# Fitting a helical minibinder to an SRPBCC family protein

How can a small helical protein cover exposed aromatic and aliphatic side chains while also accommodating the charges and backbone groups around them? That is the problem posed by this site on an SRPBCC family protein from a Thermoplasmata archaeon.

Target sequence: MHTIKRRASINCKLGDAFEYVADWKNFANYIPMFVKIEPTSLVHYGPGTSLDMTMRLGTKVVMTTTLDVVDFLKNRHIVMKSHRGIRTKTKWEFKDIGGKILTTLDFEYELPPGLTLREGELNMLAKDLEDSWAKSLEMLKWILESIPPSSDDDY

Starting binder, 90 residues: SQRGRIRKVRFLLSLQSARRRFLQLVIDGGFDVDDEEISKIVTDFESLLDSLFEFATSTDDDDFDADGGSEILFREYPRFVRRILRERRR

Predicted complex (target, then binder):
Amino acid sequence: MHTIKRRASINCKLGDAFEYVADWKNFANYIPMFVKIEPTSLVHYGPGTSLDMTMRLGTKVVMTTTLDVVDFLKNRHIVMKSHRGIRTKTKWEFKDIGGKILTTLDFEYELPPGLTLREGELNMLAKDLEDSWAKSLEMLKWILESIPPSSDDDY
Amino acid sequence: SQRGRIRKVRFLLSLQSARRRFLQLVIDGGFDVDDEEISKIVTDFESLLDSLFEFATSTDDDDFDADGGSEILFREYPRFVRRILRERRR
């Protein structure tokens, strides 16, 4: 089991940060790892959302999987899991820290049994994923800090 | 200004869109992702996108030439597509 944890302090409203991440249609705008996304559930928001996903993990791993929203607490956190190939868990957390939103990404991944990578290949995958998530948080920050804030009436 | 910021973010989003379209082309083309030549072409393209991203984000919003950045992407994207297609014929 391997873990990656990244944070960004984002100058935006809590609801804007949470709702942008909660909407799967936005994923491709800031998560380059998610190449193709197609909803497969009747529910398209919150718990029970399922997505067929083509993921590029690092430079050499491409997989198609199902990503499920398994935990969801409005304005607090979102947890998504993929269960095929390289198993992943992605947790987003949002906390108001005195006018900015501390957005935390916790990504866990686990190689399937029977997949053997050399140590150098494992290190390269880990570095590629770290770099990818760092870029994702940077882009998310640019997006959220640049769009007009929502009206208080919307929340 | 807010207009300058919006134009910059639209450019940054266009980089993400170009990355997604290019990666989908590579995947849909059935190219071997372990192929060193394909991997190099993808890495070179992503390095171009990273350079454009860094230039945009390090330049003041009202000084950033979004049209110039888009022109570079428009010129270079087909060249990378052609490099991929040439490897397919190998």

All structures and binding outcomes here are computed, not measured. Each trial modifies the parent sequence, meaning the best design so far. Binder residues are identified by position, while labels such as W142 always belong to the target.

## Trial 1

The swaps are R to Y at position 5 and K to M at position 8. Both original residues lie in helix 1 against W142, and the arginine also hydrogen-bonds to S146.

Bearing these swaps, the binder is predicted to bind less strongly. Tyrosine packs against W142, E145 and S146 and bonds to the W142 backbone, but methionine makes no lasting contact. Losing two positive charges beside the tryptophan ring may be the cost.

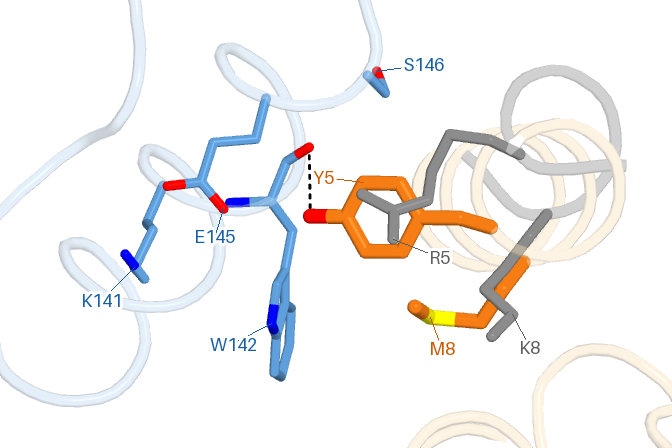
R to Y at position 5 and K to M at position 8 near K141, W142, E145 and S146, with old side chains gray, new ones orange and target residues blue. Only one of the repeated predictions is pictured each time, with dashes for its possible hydrogen bonds; a bond that most other predictions lack is treated as absent in the text.

## Trial 2

This trial combines Q to D at position 24, I to W at position 27 and V to Y at position 42. The originals touch V35, V62 and, faintly, R56, respectively.

Applied to the parent sequence, the swaps strongly disfavor predicted binding. Tryptophan still meets V62 and tyrosine hydrogen-bonds to R56, but aspartate loses V35. The shorter acid or the added bulk could be responsible.

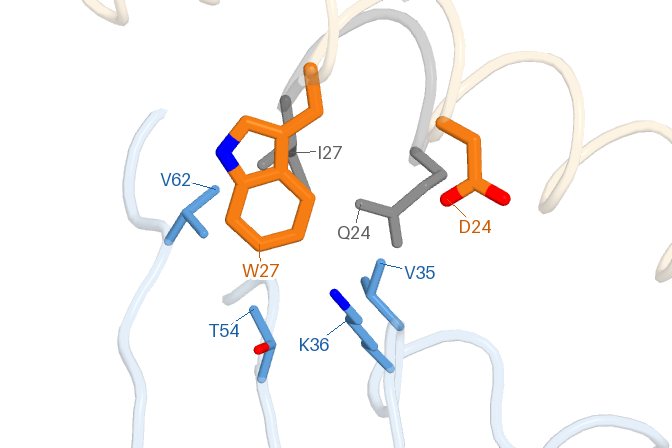
I to W at position 27 and Q to D at position 24, near V35, K36, T54 and V62.

## Trial 3

The swaps are V to Y at position 9 and T to I at position 57, in helix 2. Both originals rest on W142, and the valine also meets S146.

The binder is expected to bind far worse. No reliable pose emerges, so contacts cannot explain why, though tyrosine may be too large for the valine's space.

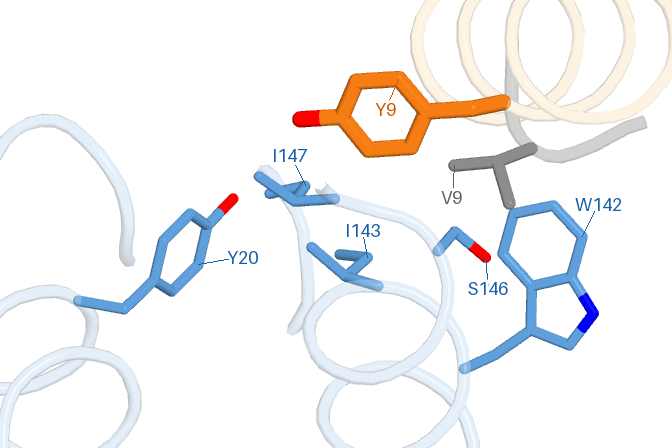
V to Y at position 9, near Y20, W142, I143, S146 and I147.

## Trial 4

The swaps are L to I at position 13, Q to R at position 24 and F to K at position 55. Leucine contacts N29, M139 and I143, glutamine contacts V35, and phenylalanine lies off the interface.

For predicted binding, the combination is beneficial, and it becomes the parent sequence. Isoleucine keeps M139 and I143, arginine reaches K36, and lysine stays clear of the target. Adjusted packing may help, but no single swap can take the credit.

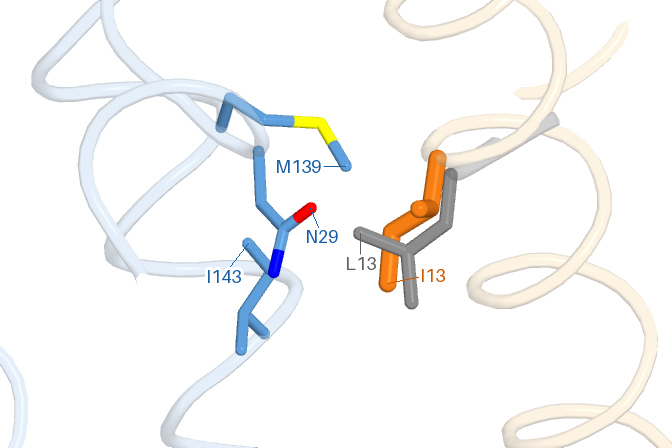
L to I at position 13, near N29, M139 and I143.

## Trial 5

Next come R to K at position 24, I to N at position 27 and E to D at position 46. The originals pack against K36, pack against V62 and form a salt bridge with R56, respectively.

This variant is classed as affinity-reducing in the prediction. Lysine only grazes V35, asparagine trades V62 for a hydrogen bond to R56, and aspartate loses the salt bridge, probably for lack of reach. Conserving charge need not conserve a contact.

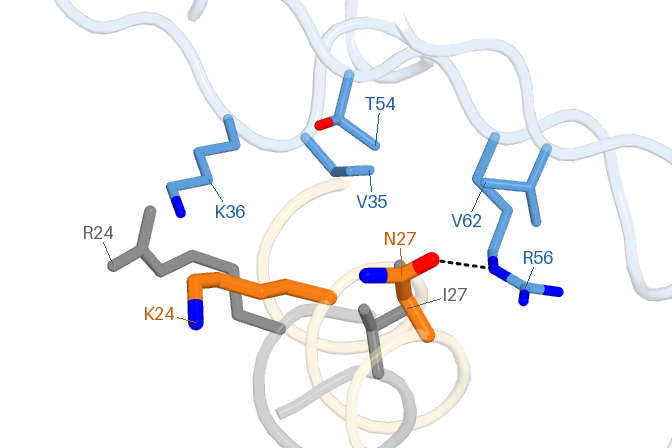
I to N at position 27 and R to K at position 24, near V35, K36, R56 and V62.

## Trial 6

The swaps are I to Q at position 6 and D to A at position 34, in a loop. The originals only brush S146 and K60, respectively.

With these swaps, the binder is predicted to bind more strongly, and both join the parent sequence. Glutamine packs against S146 and hydrogen-bonds to its backbone, while alanine remains marginal. A polar side chain may suit this edge better, although the swaps are not tested separately.

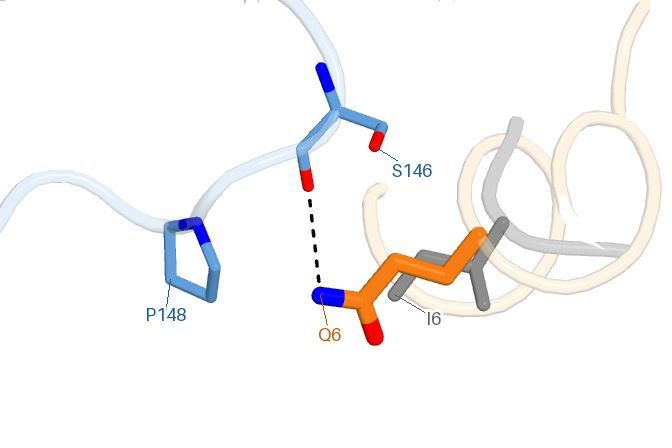
I to Q at position 6, near S146 and P148.

## Trial 7

The swaps are R to K at position 19 and L to F at position 23. Arginine rests on P32 and bonds to its backbone, close to the like-charged R56. Leucine packs against V35 and R56.

Applied to the parent sequence, the pair is roughly neutral for predicted binding and is not kept. Lysine loses the hydrogen bond. Phenylalanine gains V62 as position 27 loses it, so the changes may offset one another.

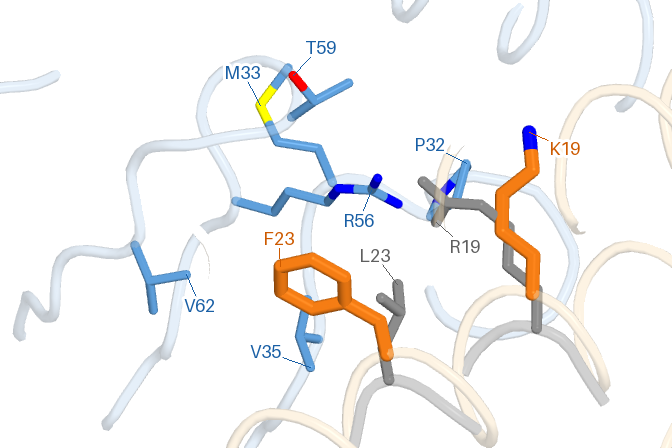
L to F at position 23 and R to K at position 19, near P32, V35, R56 and V62.

## Trial 8

The swaps are R to P at position 24 and D to K at position 28. In the current parent sequence, arginine bonds to the V35 backbone and packs against K36, which aspartate just grazes.

The binder is expected to bind much worse. Neither new residue holds a contact. Proline probably disturbs helix 1, and lysine may be repelled by K36.

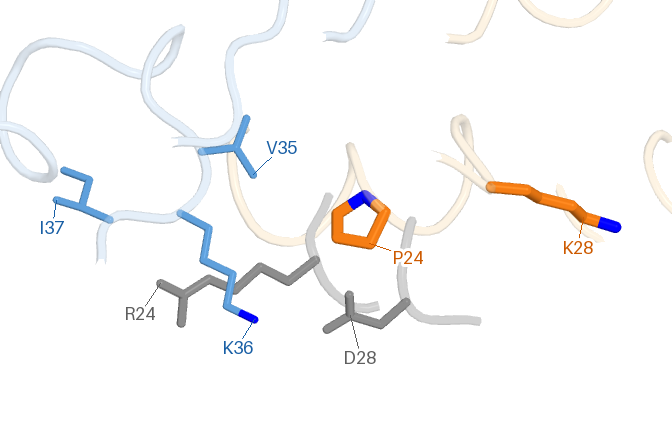
R to P at position 24 and D to K at position 28, near V35, K36 and I37.

## Trial 9

This trial combines Q to R at position 2, R to I at position 20 and L to F at position 23. Glutamine bonds to the S146 backbone, arginine covers A28 and V35, and leucine meets V35 and R56.

For modelled binding, the set is about neutral. The new arginine moves to P148, isoleucine keeps A28 and V35, and phenylalanine again takes V62 from position 27. Position 20 seems to contribute through packing more than charge.

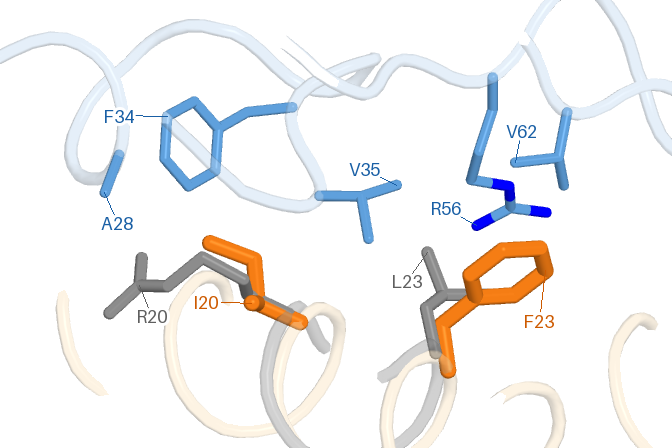
R to I at position 20 and L to F at position 23, near A28, V35, R56 and V62.

## Trial 10

The swaps are I to D at position 13 and T to S at position 43. Isoleucine here contacts N29, M139 and I143, while threonine skims T59.

The prediction classes this variant as strongly affinity-reducing. It yields no trustworthy pose, but burying a carboxylate against the nonpolar M139 and I143 is a likely penalty.

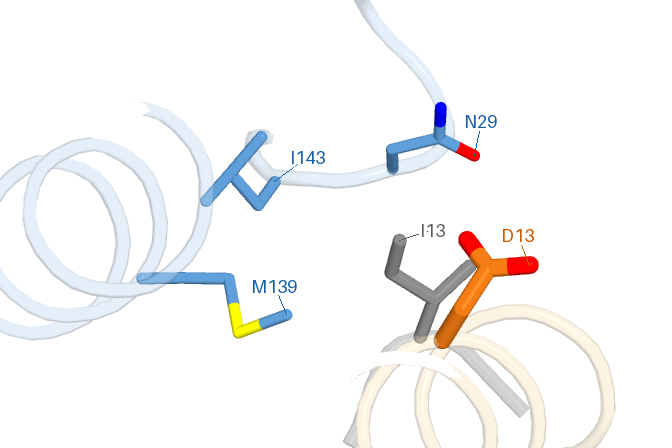
I to D at position 13, laid onto the parent's pose near N29, M139 and I143.

## Trial 11

The swaps are Q to R at position 2, Q to R at position 6 and L to M at position 23. Both glutamines bond to the S146 backbone, and leucine packs against V35 and R56.

Bearing these swaps, the binder has essentially unchanged predicted affinity. Methionine keeps leucine's partners, while the arginines make only glancing contacts near P148. The glutamine hydrogen bonds therefore appear dispensable, which cautions against crediting the one at position 6 for trial 6.

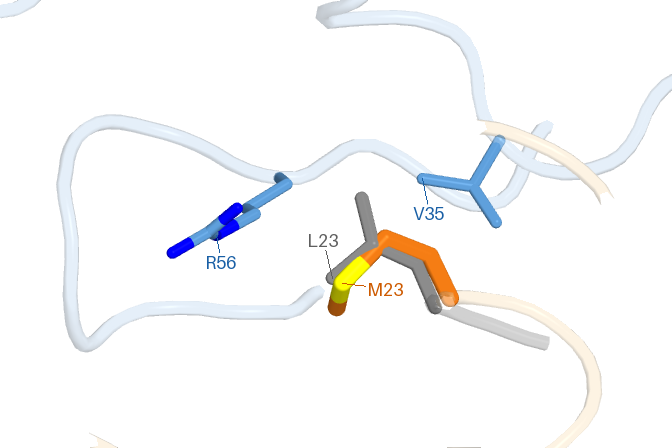
L to M at position 23, near V35 and R56.

## Trial 12

Here Q to R at position 2 accompanies L to F at position 23. The originals contact the S146 backbone and the V35 and R56 pair, respectively.

The swaps are again about neutral for computed binding. Arginine rests on P148 and phenylalanine adds V62, while position 19 loses P32. The larger ring seems to bring no net advantage.

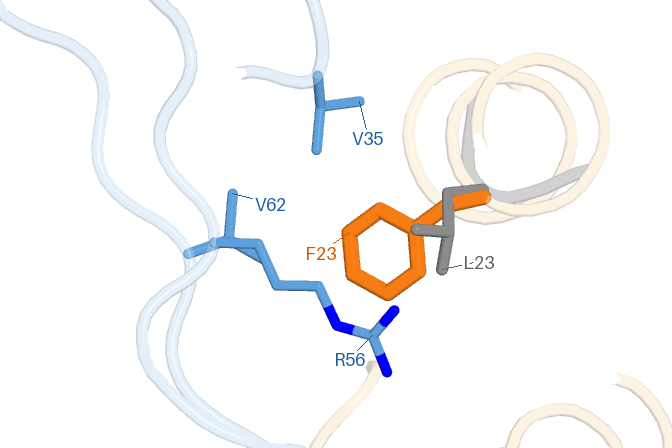
L to F at position 23, near V35, R56 and V62.

## Trial 13

The swaps are I to Q at position 13 and R to W at position 19. Isoleucine contacts N29, M139 and I143, and arginine holds P32.

The binder is expected to bind far worse. Glutamine retains only I143, while tryptophan packs against P32 and R56 without the backbone bond. Together with trial 10, this suggests that position 13 needs a nonpolar side chain, though tryptophan may share the blame.

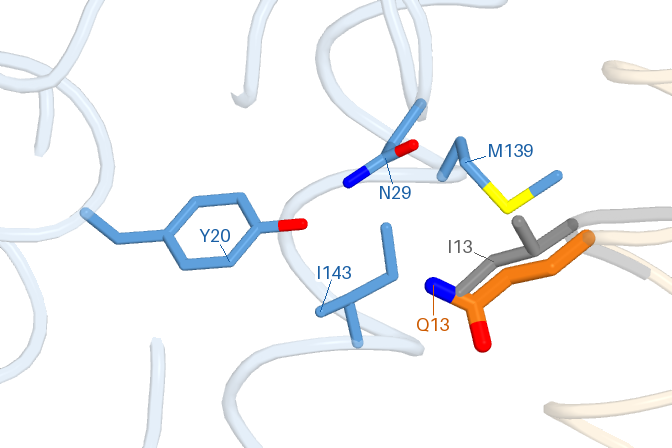
I to Q at position 13, near Y20, N29, M139 and I143.

## Trial 14

The swaps are R to I at position 20, L to F at position 23 and L to V at position 48. Position 20 covers A28 and V35, position 23 meets V35 and R56, and position 48 lies off the interface.

As far as predicted binding goes, little changes. Isoleucine contacts A28 and F34, and valine stays away from the target. Phenylalanine gains V62 while positions 27 and 33 lose it, apparently just redistributing the packing.

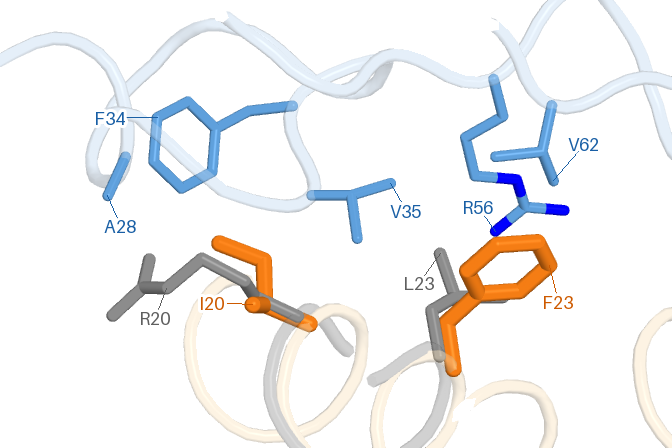
R to I at position 20 and L to F at position 23, near A28, F34, V35, R56 and V62.

## Trial 15

This trial combines R to S at position 19, R to I at position 20 and R to Q at position 24. In order, these arginines contact P32, then A28 and V35, then V35 and K36.

The variant is classed as roughly affinity-neutral in the model. Serine lets go of the target, isoleucine keeps both partners, and glutamine preserves the V35 backbone bond. None of these positive charges appears essential.

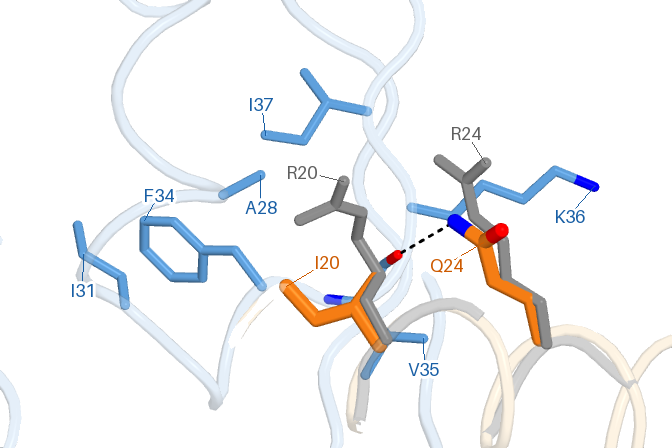
R to I at position 20 and R to Q at position 24, near A28, V35 and K36.

## Trial 16

The swaps are V to I at position 42 and S to G at position 70, in helix 3. Valine grazes R56, and serine has no lasting target contact.

With these swaps, the binder is predicted to bind about as strongly. The contacts stay much the same, probably because both positions are peripheral.

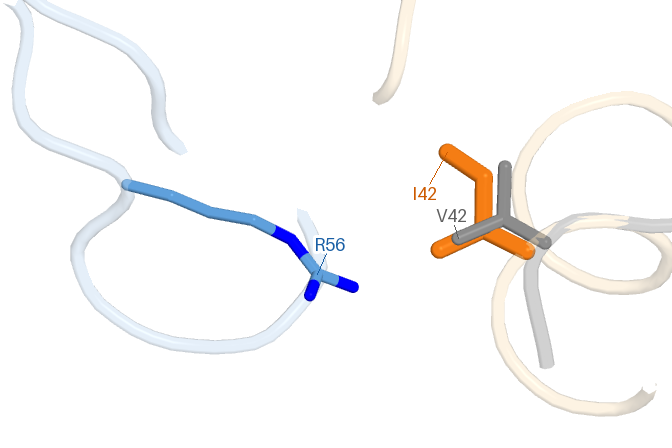
V to I at position 42, near R56.

## Trial 17

The swaps are K to R at position 8 and I to R at position 27. Lysine lies against W142 and isoleucine against V62.

Applied to the parent sequence, they strongly disfavor predicted binding. Position 8 keeps W142, but position 27 leaves V62 to hydrogen-bond with T54. Positions 5, 33 and 53 lose packing on W142, V62 and M139, respectively. The new polar bond seems a poor trade for nonpolar contact.

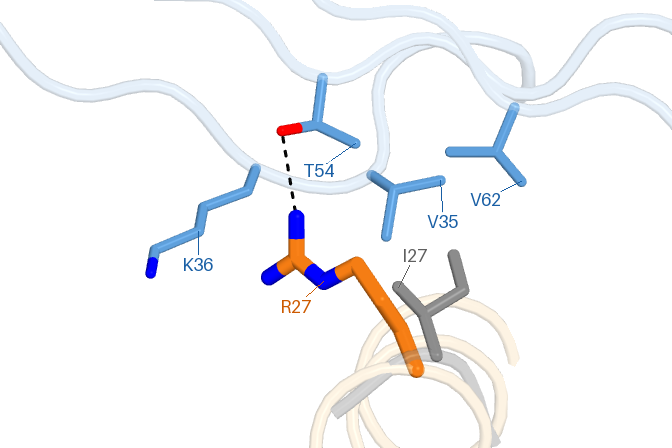
I to R at position 27, near V35, K36, T54 and V62.

## Trial 18

The swaps are R to A at position 20 and R to P at position 24. The first arginine covers A28 and V35, and the second holds the V35 backbone and K36.

The binder is expected to bind much worse. Alanine hardly reaches A28, and proline touches V35 without the hydrogen bond. Lost packing and a distorted helix are both plausible causes.

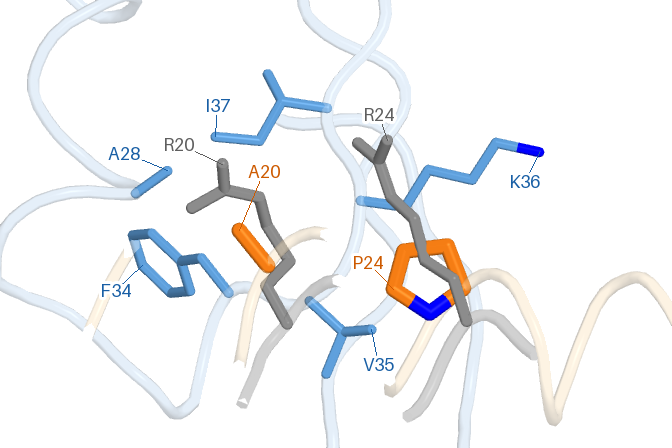
R to A at position 20 and R to P at position 24, near A28, V35 and K36.

## The resulting design

The best design comes from trial 6. It carries I to Q at position 6, L to I at position 13, Q to R at position 24, D to A at position 34 and F to K at position 55. Its interface is confidently modelled, and its predicted binding is far better than the starting binder's.

Final sequence: SQRGRQRKVRFLISLQSARRRFLRLVIDGGFDVADEEISKIVTDFESLLDSLFEKATSTDDDDFDADGGSEILFREYPRFVRRILRERRR

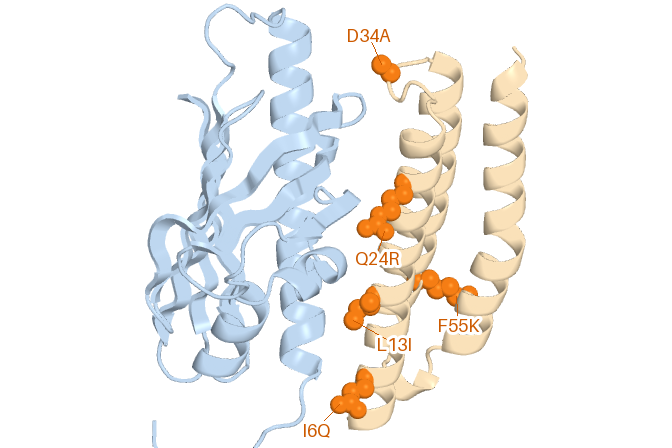
The whole final complex, with the target pale blue, the binder pale orange and side chains that differ from the start as orange spheres.

## What this target wants

The predictions favor a continuous helix 1 bridging two nonpolar patches, though combined swaps leave individual roles inferred. Around M139, W142 and I143, they favor aliphatic residues at positions 9, 12 and 13, flanked by long basic side chains at 5 and 8. Around V35 and V62, they favor leucine, methionine or phenylalanine at 23, isoleucine at 27 and valine at 33.

Position 20 accepts arginine or isoleucine, and position 24 suits arginine or glutamine, both able to bond to the V35 backbone. Positions 2 and 6 accept long polar residues, and position 19 tolerates lysine or serine. In helix 2, the best design keeps glutamate at 46 paired with R56, aspartate at 50 paired with K135, phenylalanine at 53 on M139 and threonine at 57 on W142.

The predictions argue against polar residues at 13, polar or bulky ones at 27, tyrosine at 9, proline or aspartate at 24, and shortening the acid at 46.